# Substitutions at the interface of a minibinder and levodione reductase

A lone tryptophan marks this site on bacterial levodione reductase. It sits on a strand flanked by helices that mix aliphatic and charged side chains. The 73-residue minibinder initially meets this surface mainly through its first strand, its first helix and a C-terminal loop. All structures are modeled, so every effect on binding is a prediction rather than a measurement.

Target sequence: MGRIDGLWLNAGYAQVGTLESVDAAAFNQMMNANVRGPMLQLARLSPMLNAGASVVVTSSSSTYEGAPTTSLYAATKGAVVAMARSWAAEMAERGVRVNVLIPGPIETNFRHFMPEASRRQFEDFVVGQVPLKRAGTADEAAAVALFLLSDDASYVTGSQYAVDGGLVRY

Starting binder sequence: GNVVIIINKKAKKGPKVELPANFKKLSEEEKVYYFELAESLARRLLKKTGEEYTVKIVELKDDLDLSPLDLDN

Backbone model:
Amino acid sequence: MGRIDGLWLNAGYAQVGTLESVDAAAFNQMMNANVRGPMLQLARLSPMLNAGASVVVTSSSSTYEGAPTTSLYAATKGAVVAMARSWAAEMAERGVRVNVLIPGPIETNFRHFMPEASRRQFEDFVVGQVPLKRAGTADEAAAVALFLLSDDASYVTGSQYAVDGGLVRY
Amino acid sequence: GNVVIIINKKAKKGPKVELPANFKKLSEEEKVYYFELAESLARRLLKKTGEEYTVKIVELKDDLDLSPLDLDN
Repeated sequence: MGRIDGLWLNAGYAQVGTLESVDAAAFNQMMNANVRGPMLQLARLSPMLNAGASVVVTSSSSTYEGAPTTSLYAATKGAVVAMARSWAAEMAERGVRVNVLIPGPIETNFRHFMPEASRRQFEDFVVGQVPLKRAGTADEAAAVALFLLSDDASYVTGSQYAVDGGLVRY
Repeated sequence: GNVVIIINKKAKKGPKVELPANFKKLSEEEKVYYFELAESLARRLLKKTGEEYTVKIVELKDDLDLSPLDLDN
């Protein structure tokens, strides 16, 4: 017990809101969940990582989208990118790789429980903005995470890997 | 809450996907998402390597309470 070959830090999610709607409690809640959480989790688990282990940390396409009403959420996911770069450099001599998964819209059963108007707005956004014209699936995100977690990615560390149907274009 | 997914090589006994003992705090959408994700990872790891892995899902309700990550218990 106590060996880890792969680790995926899949921090929280957030509510969107205008800049003026953000108060200190909301700020602290999201920063704690999305930034402090993953950092403390990796700090606790780091001694248990085997040589050759791989760590994947989930950020978000929101980091790069520039969409309205997402500034706090995007900030927390940008912090994850910054932290993971430092972790990759620090852990490389142990043979541990650290990479960031950048998901865009991913299909969940959550859409099926939303009010119909909200579901249609989500679907309209995806068709209008995502080049592949659909949300990705959990299976499609897992495939990319597997690549990063496996020895197939043995020369990949400190990288950000988008799974977003082309939503974020540079 | 945060969800941490832990992968161990050598899972000869026990389930390929380990769920938290108390899954009631996650929303229905979160439960489906993480189960599908963990199942897909376990299936793909077996197909890719020919070896079995354990995929553990750990729910952290409080970012300062890391006791759920105590893998000895």

Substitutions always refer to the binder. Each mutant is built on, and compared with, the working design, meaning the best so far.

## The binder helix and C-terminal loop

Relative to the starting design, Arg44Ala+Leu60Tyr makes the predicted interaction far weaker. Binder Arg44 forms a salt bridge with target Asp139, which alanine cannot do, while tyrosine enlarges a second-strand residue lying against target Gln41. The mutant has no reliable placement, and the two effects cannot be separated.

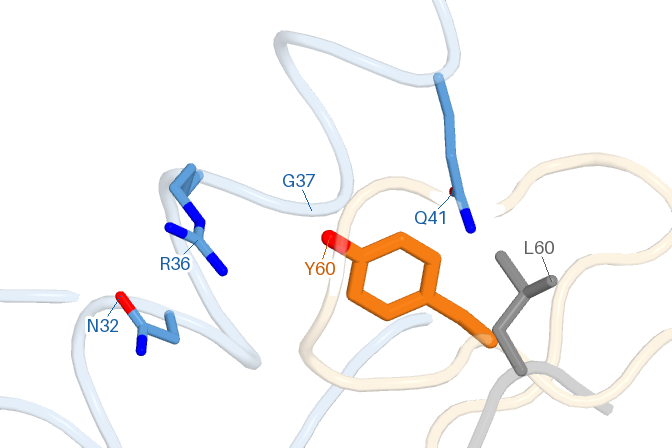
Leu60Tyr, with the old side chain gray, the new one orange, and target Asn32, Arg36, Gly37 and Gln41 blue. Only one of the repeated predictions is pictured each time, with dashes for its possible hydrogen bonds; only those that persist from model to model count as bonds in the text.

Arg43Met+Leu64Tyr is expected to leave the complex about as strong, and is not retained. Methionine gives up the helix's other salt bridge to target Asp139, suggesting that this one is dispensable. In the loop, tyrosine rests against target Arg36 as leucine does.

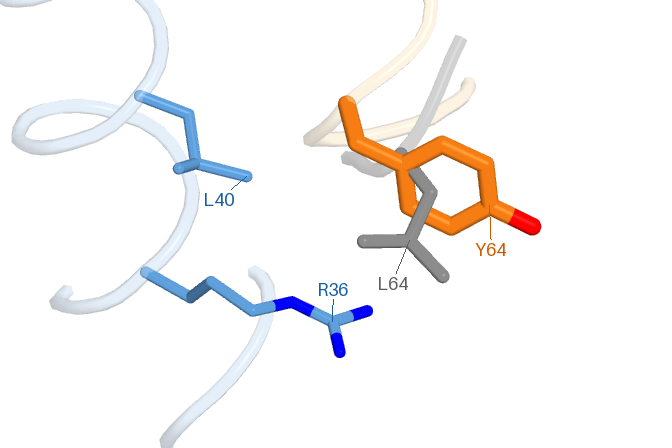
Leu64Tyr beside target Arg36 and Leu40.

Mutant Glu29Met+Arg44His+Leu66Val is predicted to be affinity-lowering. Originally, binder Glu29 touches target Phe110 and Phe113, and binder Leu66 touches target Leu40 and Arg44. Histidine, shorter and mostly neutral, probably replaces arginine poorly opposite target Asp139, although the new contacts are uncertain.

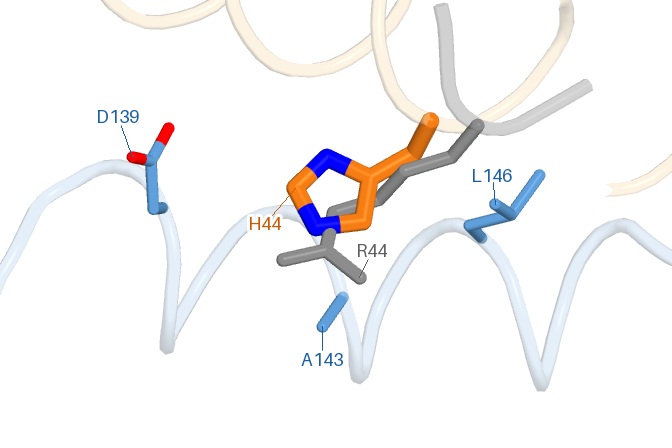
Arg44His beside target Asp139, Ala143 and Leu146.

Compared with the working design, Val3Tyr+Lys56Leu+Leu66Asp makes modeled binding much weaker. Binder Val3 pairs its backbone with target Asn10, and binder Lys56 has no lasting contact. No dependable pose emerges, but placing a carboxylate against target Leu40 is plausibly costly.

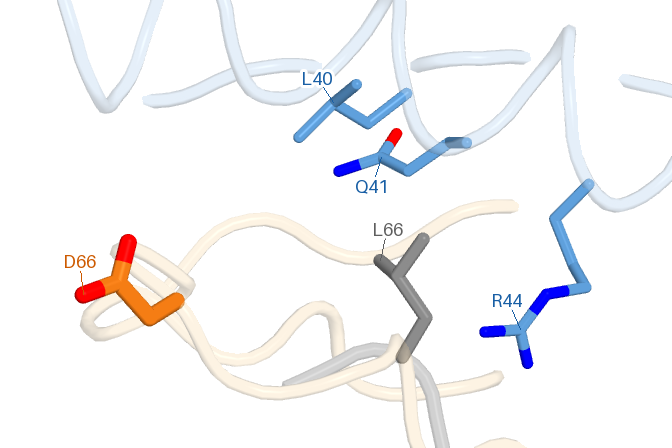
Leu66Asp, overlaid on the earlier design's pose, with target Leu40, Gln41 and Arg44.

Tyr53Val+Leu66Phe is expected to weaken the complex. Binder Tyr53, on the second strand, does not consistently touch the target. Phenylalanine may fit less well than leucine against target Leu40 and Arg44, but the mutant's geometry is unresolved.

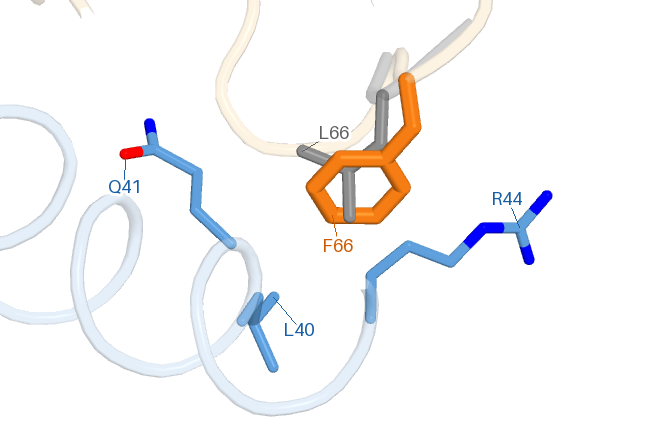
Leu66Phe beside target Leu40, Gln41 and Arg44.

Mutant Leu60Phe+Leu66Ile+Leu71Val is computed to be roughly affinity-preserving, and is set aside. Binder Phe60 still meets target Gln41, and Ile66 keeps target Arg44 but loses Leu40. Binder Leu71 rests on target Ile4 and Met48, whereas valine only grazes Arg3 and Met48. This hydrophobic combination appears tolerated.

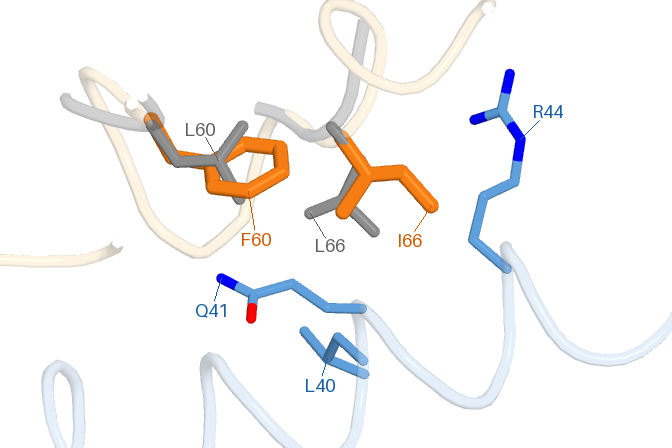
Leu66Ile and Leu60Phe with target Leu40, Gln41 and Arg44.

## The paired strand and flanking target helices

Relative to the working design, Asn8Leu+Asp63Ser weakens the predicted interaction. Binder Asn8 hydrogen-bonds to the backbone of target Arg3, and binder Asp63 forms a salt bridge with target Arg36. Neither new side chain can reproduce its predecessor's bond, and any compensating contacts remain undetermined.

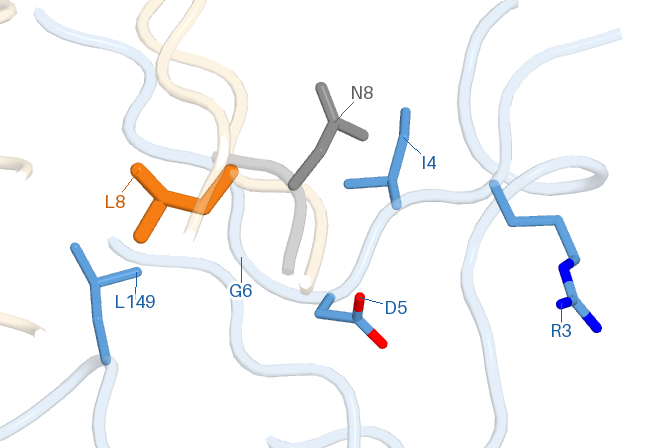
Asn8Leu with target Arg3 to Gly6 and Leu149.

Glu18Lys+Arg44Leu+Leu69Ile is expected to weaken the complex. In the binder's loops, Glu18 has no persistent partner, while Leu69 contacts target Gln41 and Leu45. The mutant cannot be placed reliably, but losing the positive charge opposite target Asp139 is a plausible cause.

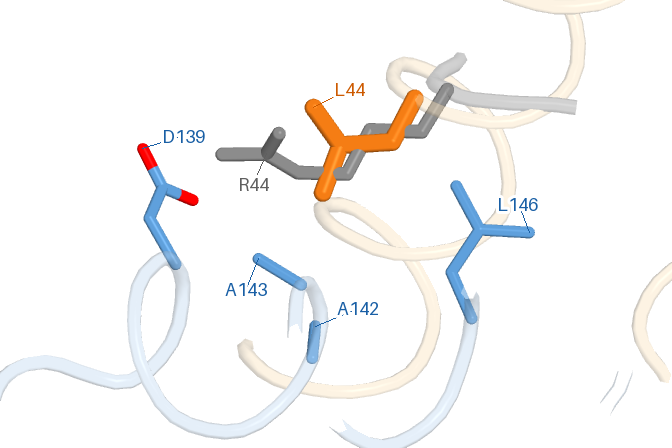
Arg44Leu beside target Asp139, Ala142, Ala143 and Leu146.

Mutant Asn8Leu+Leu41Ile+Asp63Pro is predicted to be affinity-enhancing, and becomes the working design. Binder Leu8 lies against target Arg3 and Ile4, while Ile41, in the helix, loses target Leu146 and only brushes Trp8. Binder Pro63 trades the salt bridge for packing against target Asn32 and Ala33 and a backbone hydrogen bond to Gln41. Proline may usefully stiffen the loop, although its contribution is not isolated.

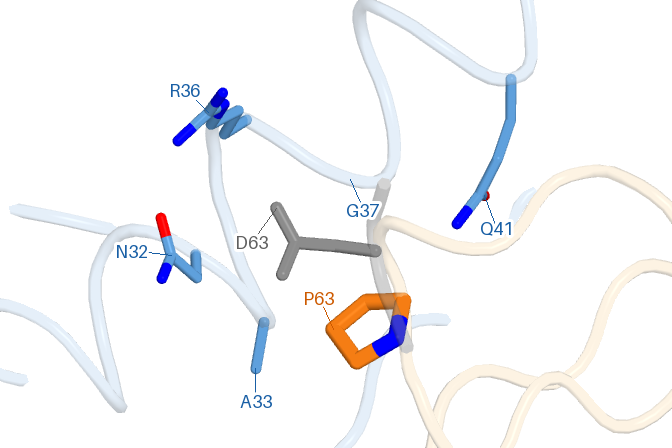
Asp63Pro with target Asn32, Ala33, Arg36, Gly37 and Gln41.

Relative to this design, Glu36Gln+Leu64Ile makes the predicted interaction far stronger, and both substitutions are carried forward. Binder helix position 36 has no stable target contact before or after. The β-branched Ile64 retains leucine's contacts with target Asn32 and Arg36 and adds Leu40, suggesting a better hydrophobic fit.

The pose also shifts, moving the strand pairing by one residue. Binder Val4 replaces Val3 opposite target Asn10, and binder Leu8 now pairs with target Asp5 and Gly6 and reaches Leu149. Neither substitution can be credited alone.

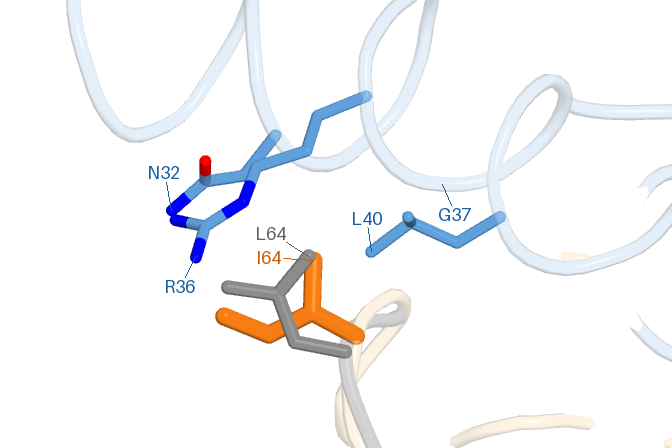
Leu64Ile with target Asn32, Arg36, Gly37 and Leu40.

Lys10Asn+Pro63Asp is expected to weaken the complex greatly. Binder Lys10, on the first strand, contacts target Asp5 and forms a salt bridge with Asp151, which neutral asparagine cannot maintain. Aspartate removes the proline ring lying against target Asn32 and Ala33. Either loss could matter, and the resulting pose is uncertain.

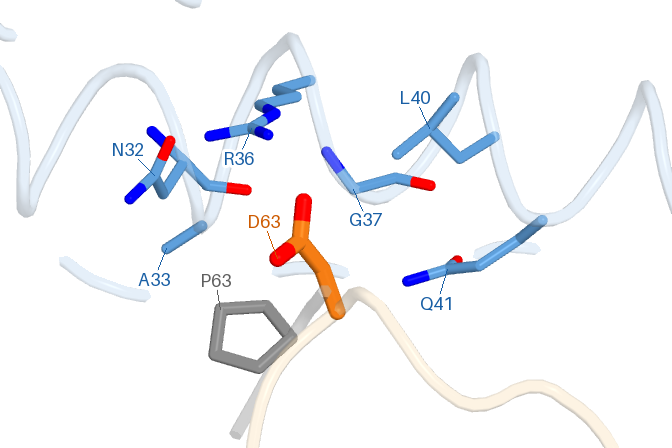
Pro63Asp, overlaid on the earlier design's pose, with target Asn32, Ala33, Arg36 and Gln41.

## The end of the first strand and the C-terminal loop

Mutant Leu8Asn+Leu66Phe is computed to be strongly affinity-lowering. Binder Asn8 bonds to the backbone of target Arg3 instead of packing against Gly6 and Leu149. The binder shifts, losing its Asn2 and Val4 backbone pairings. Phenylalanine keeps leucine's neighbors, target Leu40, Gln41 and Arg44, so the visible disruption lies mainly along the strand.

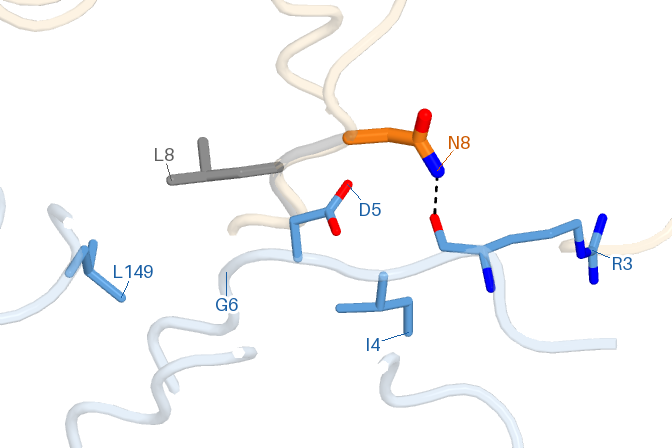
Leu8Asn with target Arg3 to Gly6 and Leu149.

Compared with the working design, Leu8Asn+Lys10Gly makes modeled binding far weaker. Asparagine again turns to target Arg3, and glycine gives up target Asp5 and Asp151. Binder Val3 returns opposite target Asn10, suggesting that the replaced side chains help hold the newer register.

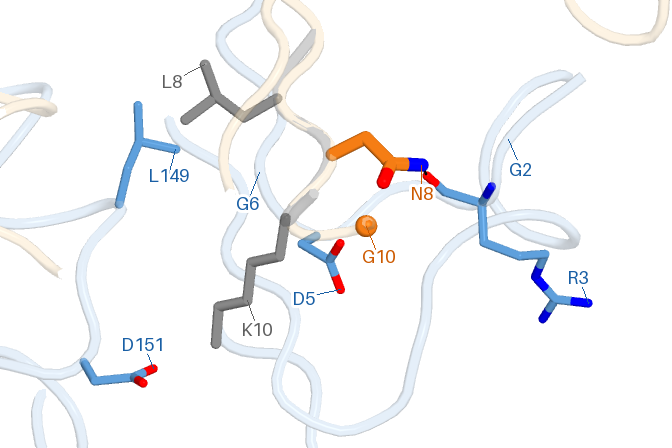
Leu8Asn and Lys10Gly with target Arg3, Asp5, Gly6, Leu149 and Asp151.

Leu8Asn+Pro20Ala+Leu66Phe is expected to leave binding essentially unchanged, and is not adopted. The strand slips back, binder Asn8 only skims target Arg3 and Asp5, and binder Phe66 exchanges target Leu40 for Leu45. Loop position 20 makes no consistent contact as either residue. The contacts do not explain why this mutant fares so much better than Leu8Asn+Leu66Phe.

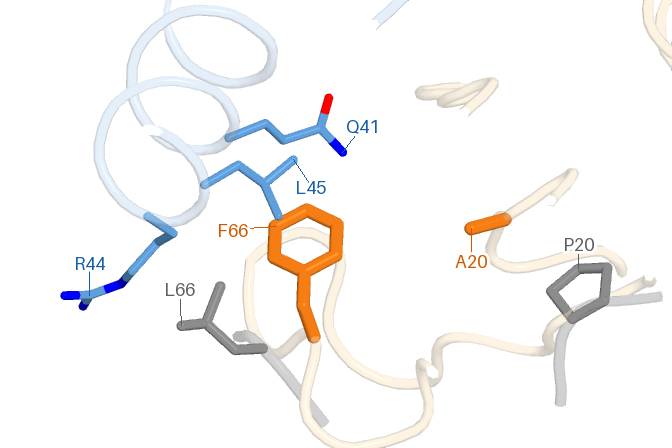
Leu66Phe and Pro20Ala, with the old binder overlaid on the new pose, and target Gln41, Arg44 and Leu45.

Mutant Leu8Asn+Lys61Pro+Leu66Phe is predicted to be sharply affinity-lowering. It removes the leucines facing target Leu149 and Leu40. Binder Lys61 has no regular target partner, but proline there could distort the start of the loop. No trustworthy pose is available to test this.

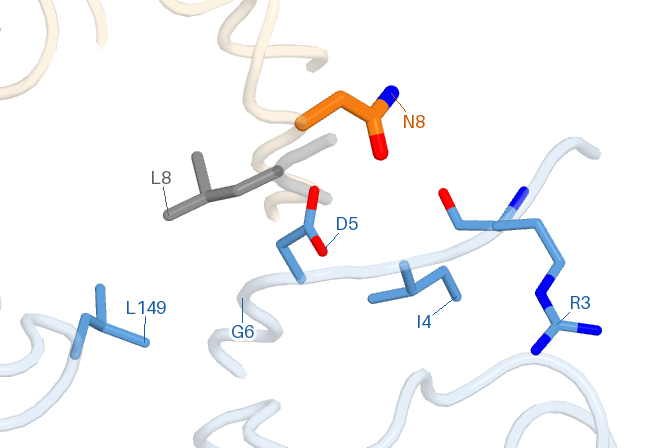
Leu8Asn beside target Arg3, Ile4, Asp5, Gly6 and Leu149.

Relative to the working design, Glu59Gln+Leu66Phe makes the predicted interaction much weaker. Second-strand position 59 engages the target neither before nor after. Binder Phe66 keeps target Leu40 and Gln41 but cedes target Arg44 to binder Leu71, while binder Ile64 loses target Asn32. The bulky ring may disturb loop packing in this pose.

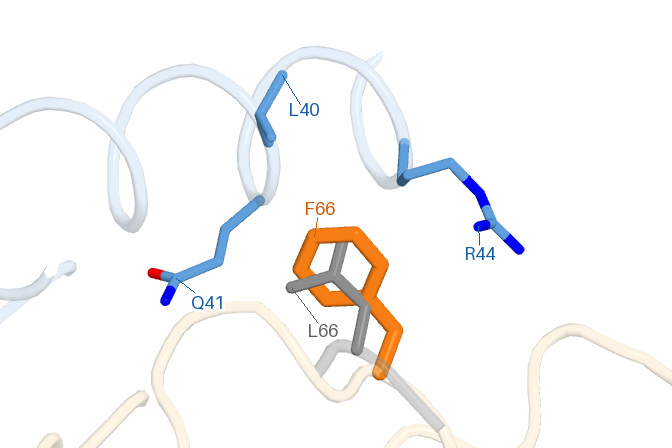
Leu66Phe with target Leu40, Gln41 and Arg44.

Lys61Pro+Leu66Phe is expected to weaken the complex substantially. The pair restricts the loop backbone and enlarges the side chain facing target Leu40, Gln41 and Arg44. A poorer fit along that helix is plausible, although the new contacts are unresolved.

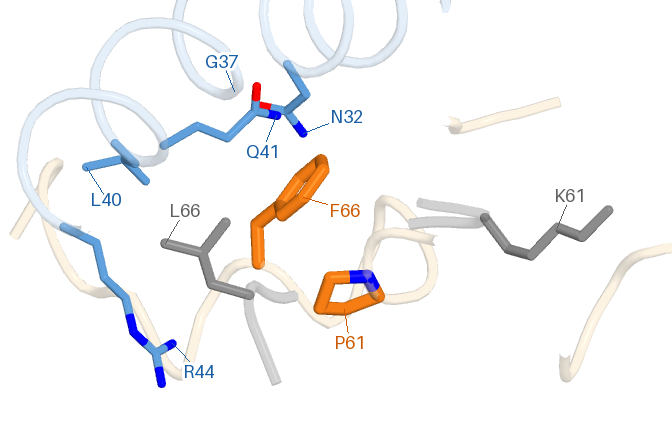
Leu66Phe and Lys61Pro, overlaid on the earlier design's pose, with target Asn32, Gly37, Leu40, Gln41 and Arg44.

Mutant Leu8Asn+Asp62Ser+Leu66Phe is computed to be strongly affinity-lowering. Binder Asp62, in the loop, has no lasting target contact, so replacing the leucines against target Leu149 and Leu40 may matter more. Without a reliable pose, this remains an inference.

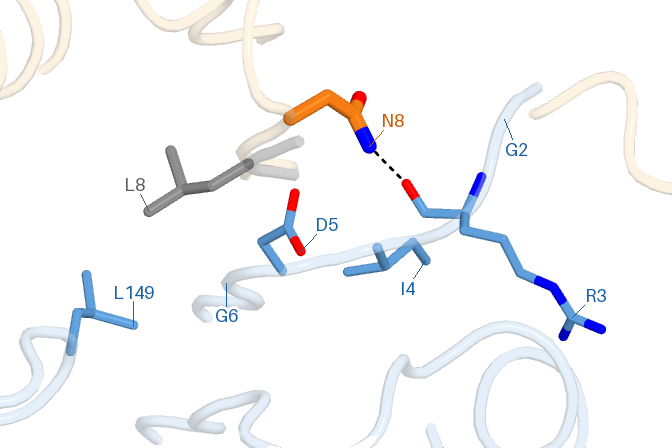
Leu8Asn with target Gly2 to Gly6 and Leu149.

## The whole interface

The best design overall is Asn8Leu+Glu36Gln+Leu41Ile+Asp63Pro+Leu64Ile, predicted to bind far better than the starting design and with a confidently modeled interface.

Final binder sequence: GNVVIIILKKAKKGPKVELPANFKKLSEEEKVYYFQLAESIARRLLKKTGEEYTVKIVELKDPIDLSPLDLDN

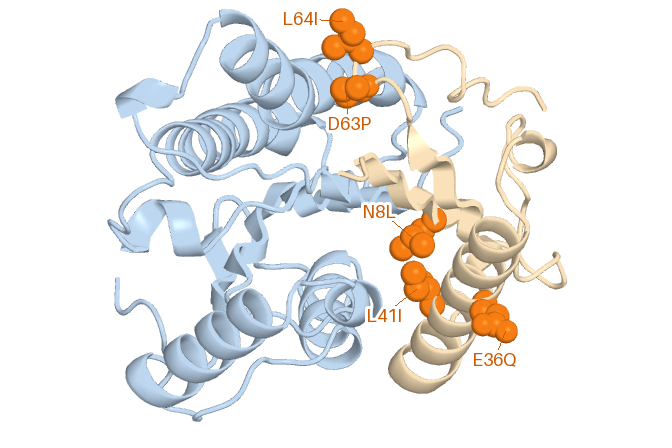
The final complex, with the target pale blue, the binder pale orange, and side chains that differ from the start as orange spheres.

The predictions favor a binder strand that pairs with target residues 5 to 12 through the backbone of binder Asn2, Val4, Ile6 and Leu8, with Ile6 against target Trp8. At the strand's end, they favor leucine at position 8 against target Leu149 and lysine at 10 opposite target Asp151. In the binder helix, they favor arginine at 44 for target Asp139, with Leu45 covering target Leu146.

Along the target helix spanning Asn32 to Leu45, the preferred binder residues are nonpolar: proline at 63, isoleucine at 64 and leucines at 60, 66 and 69. The predictions argue against replacing binder Arg44 or Lys10, introducing proline at 61 or aspartate at 66, and, in most backgrounds, asparagine at 8 or phenylalanine at 66. Because every mutant combines substitutions, these single-position preferences remain inferences.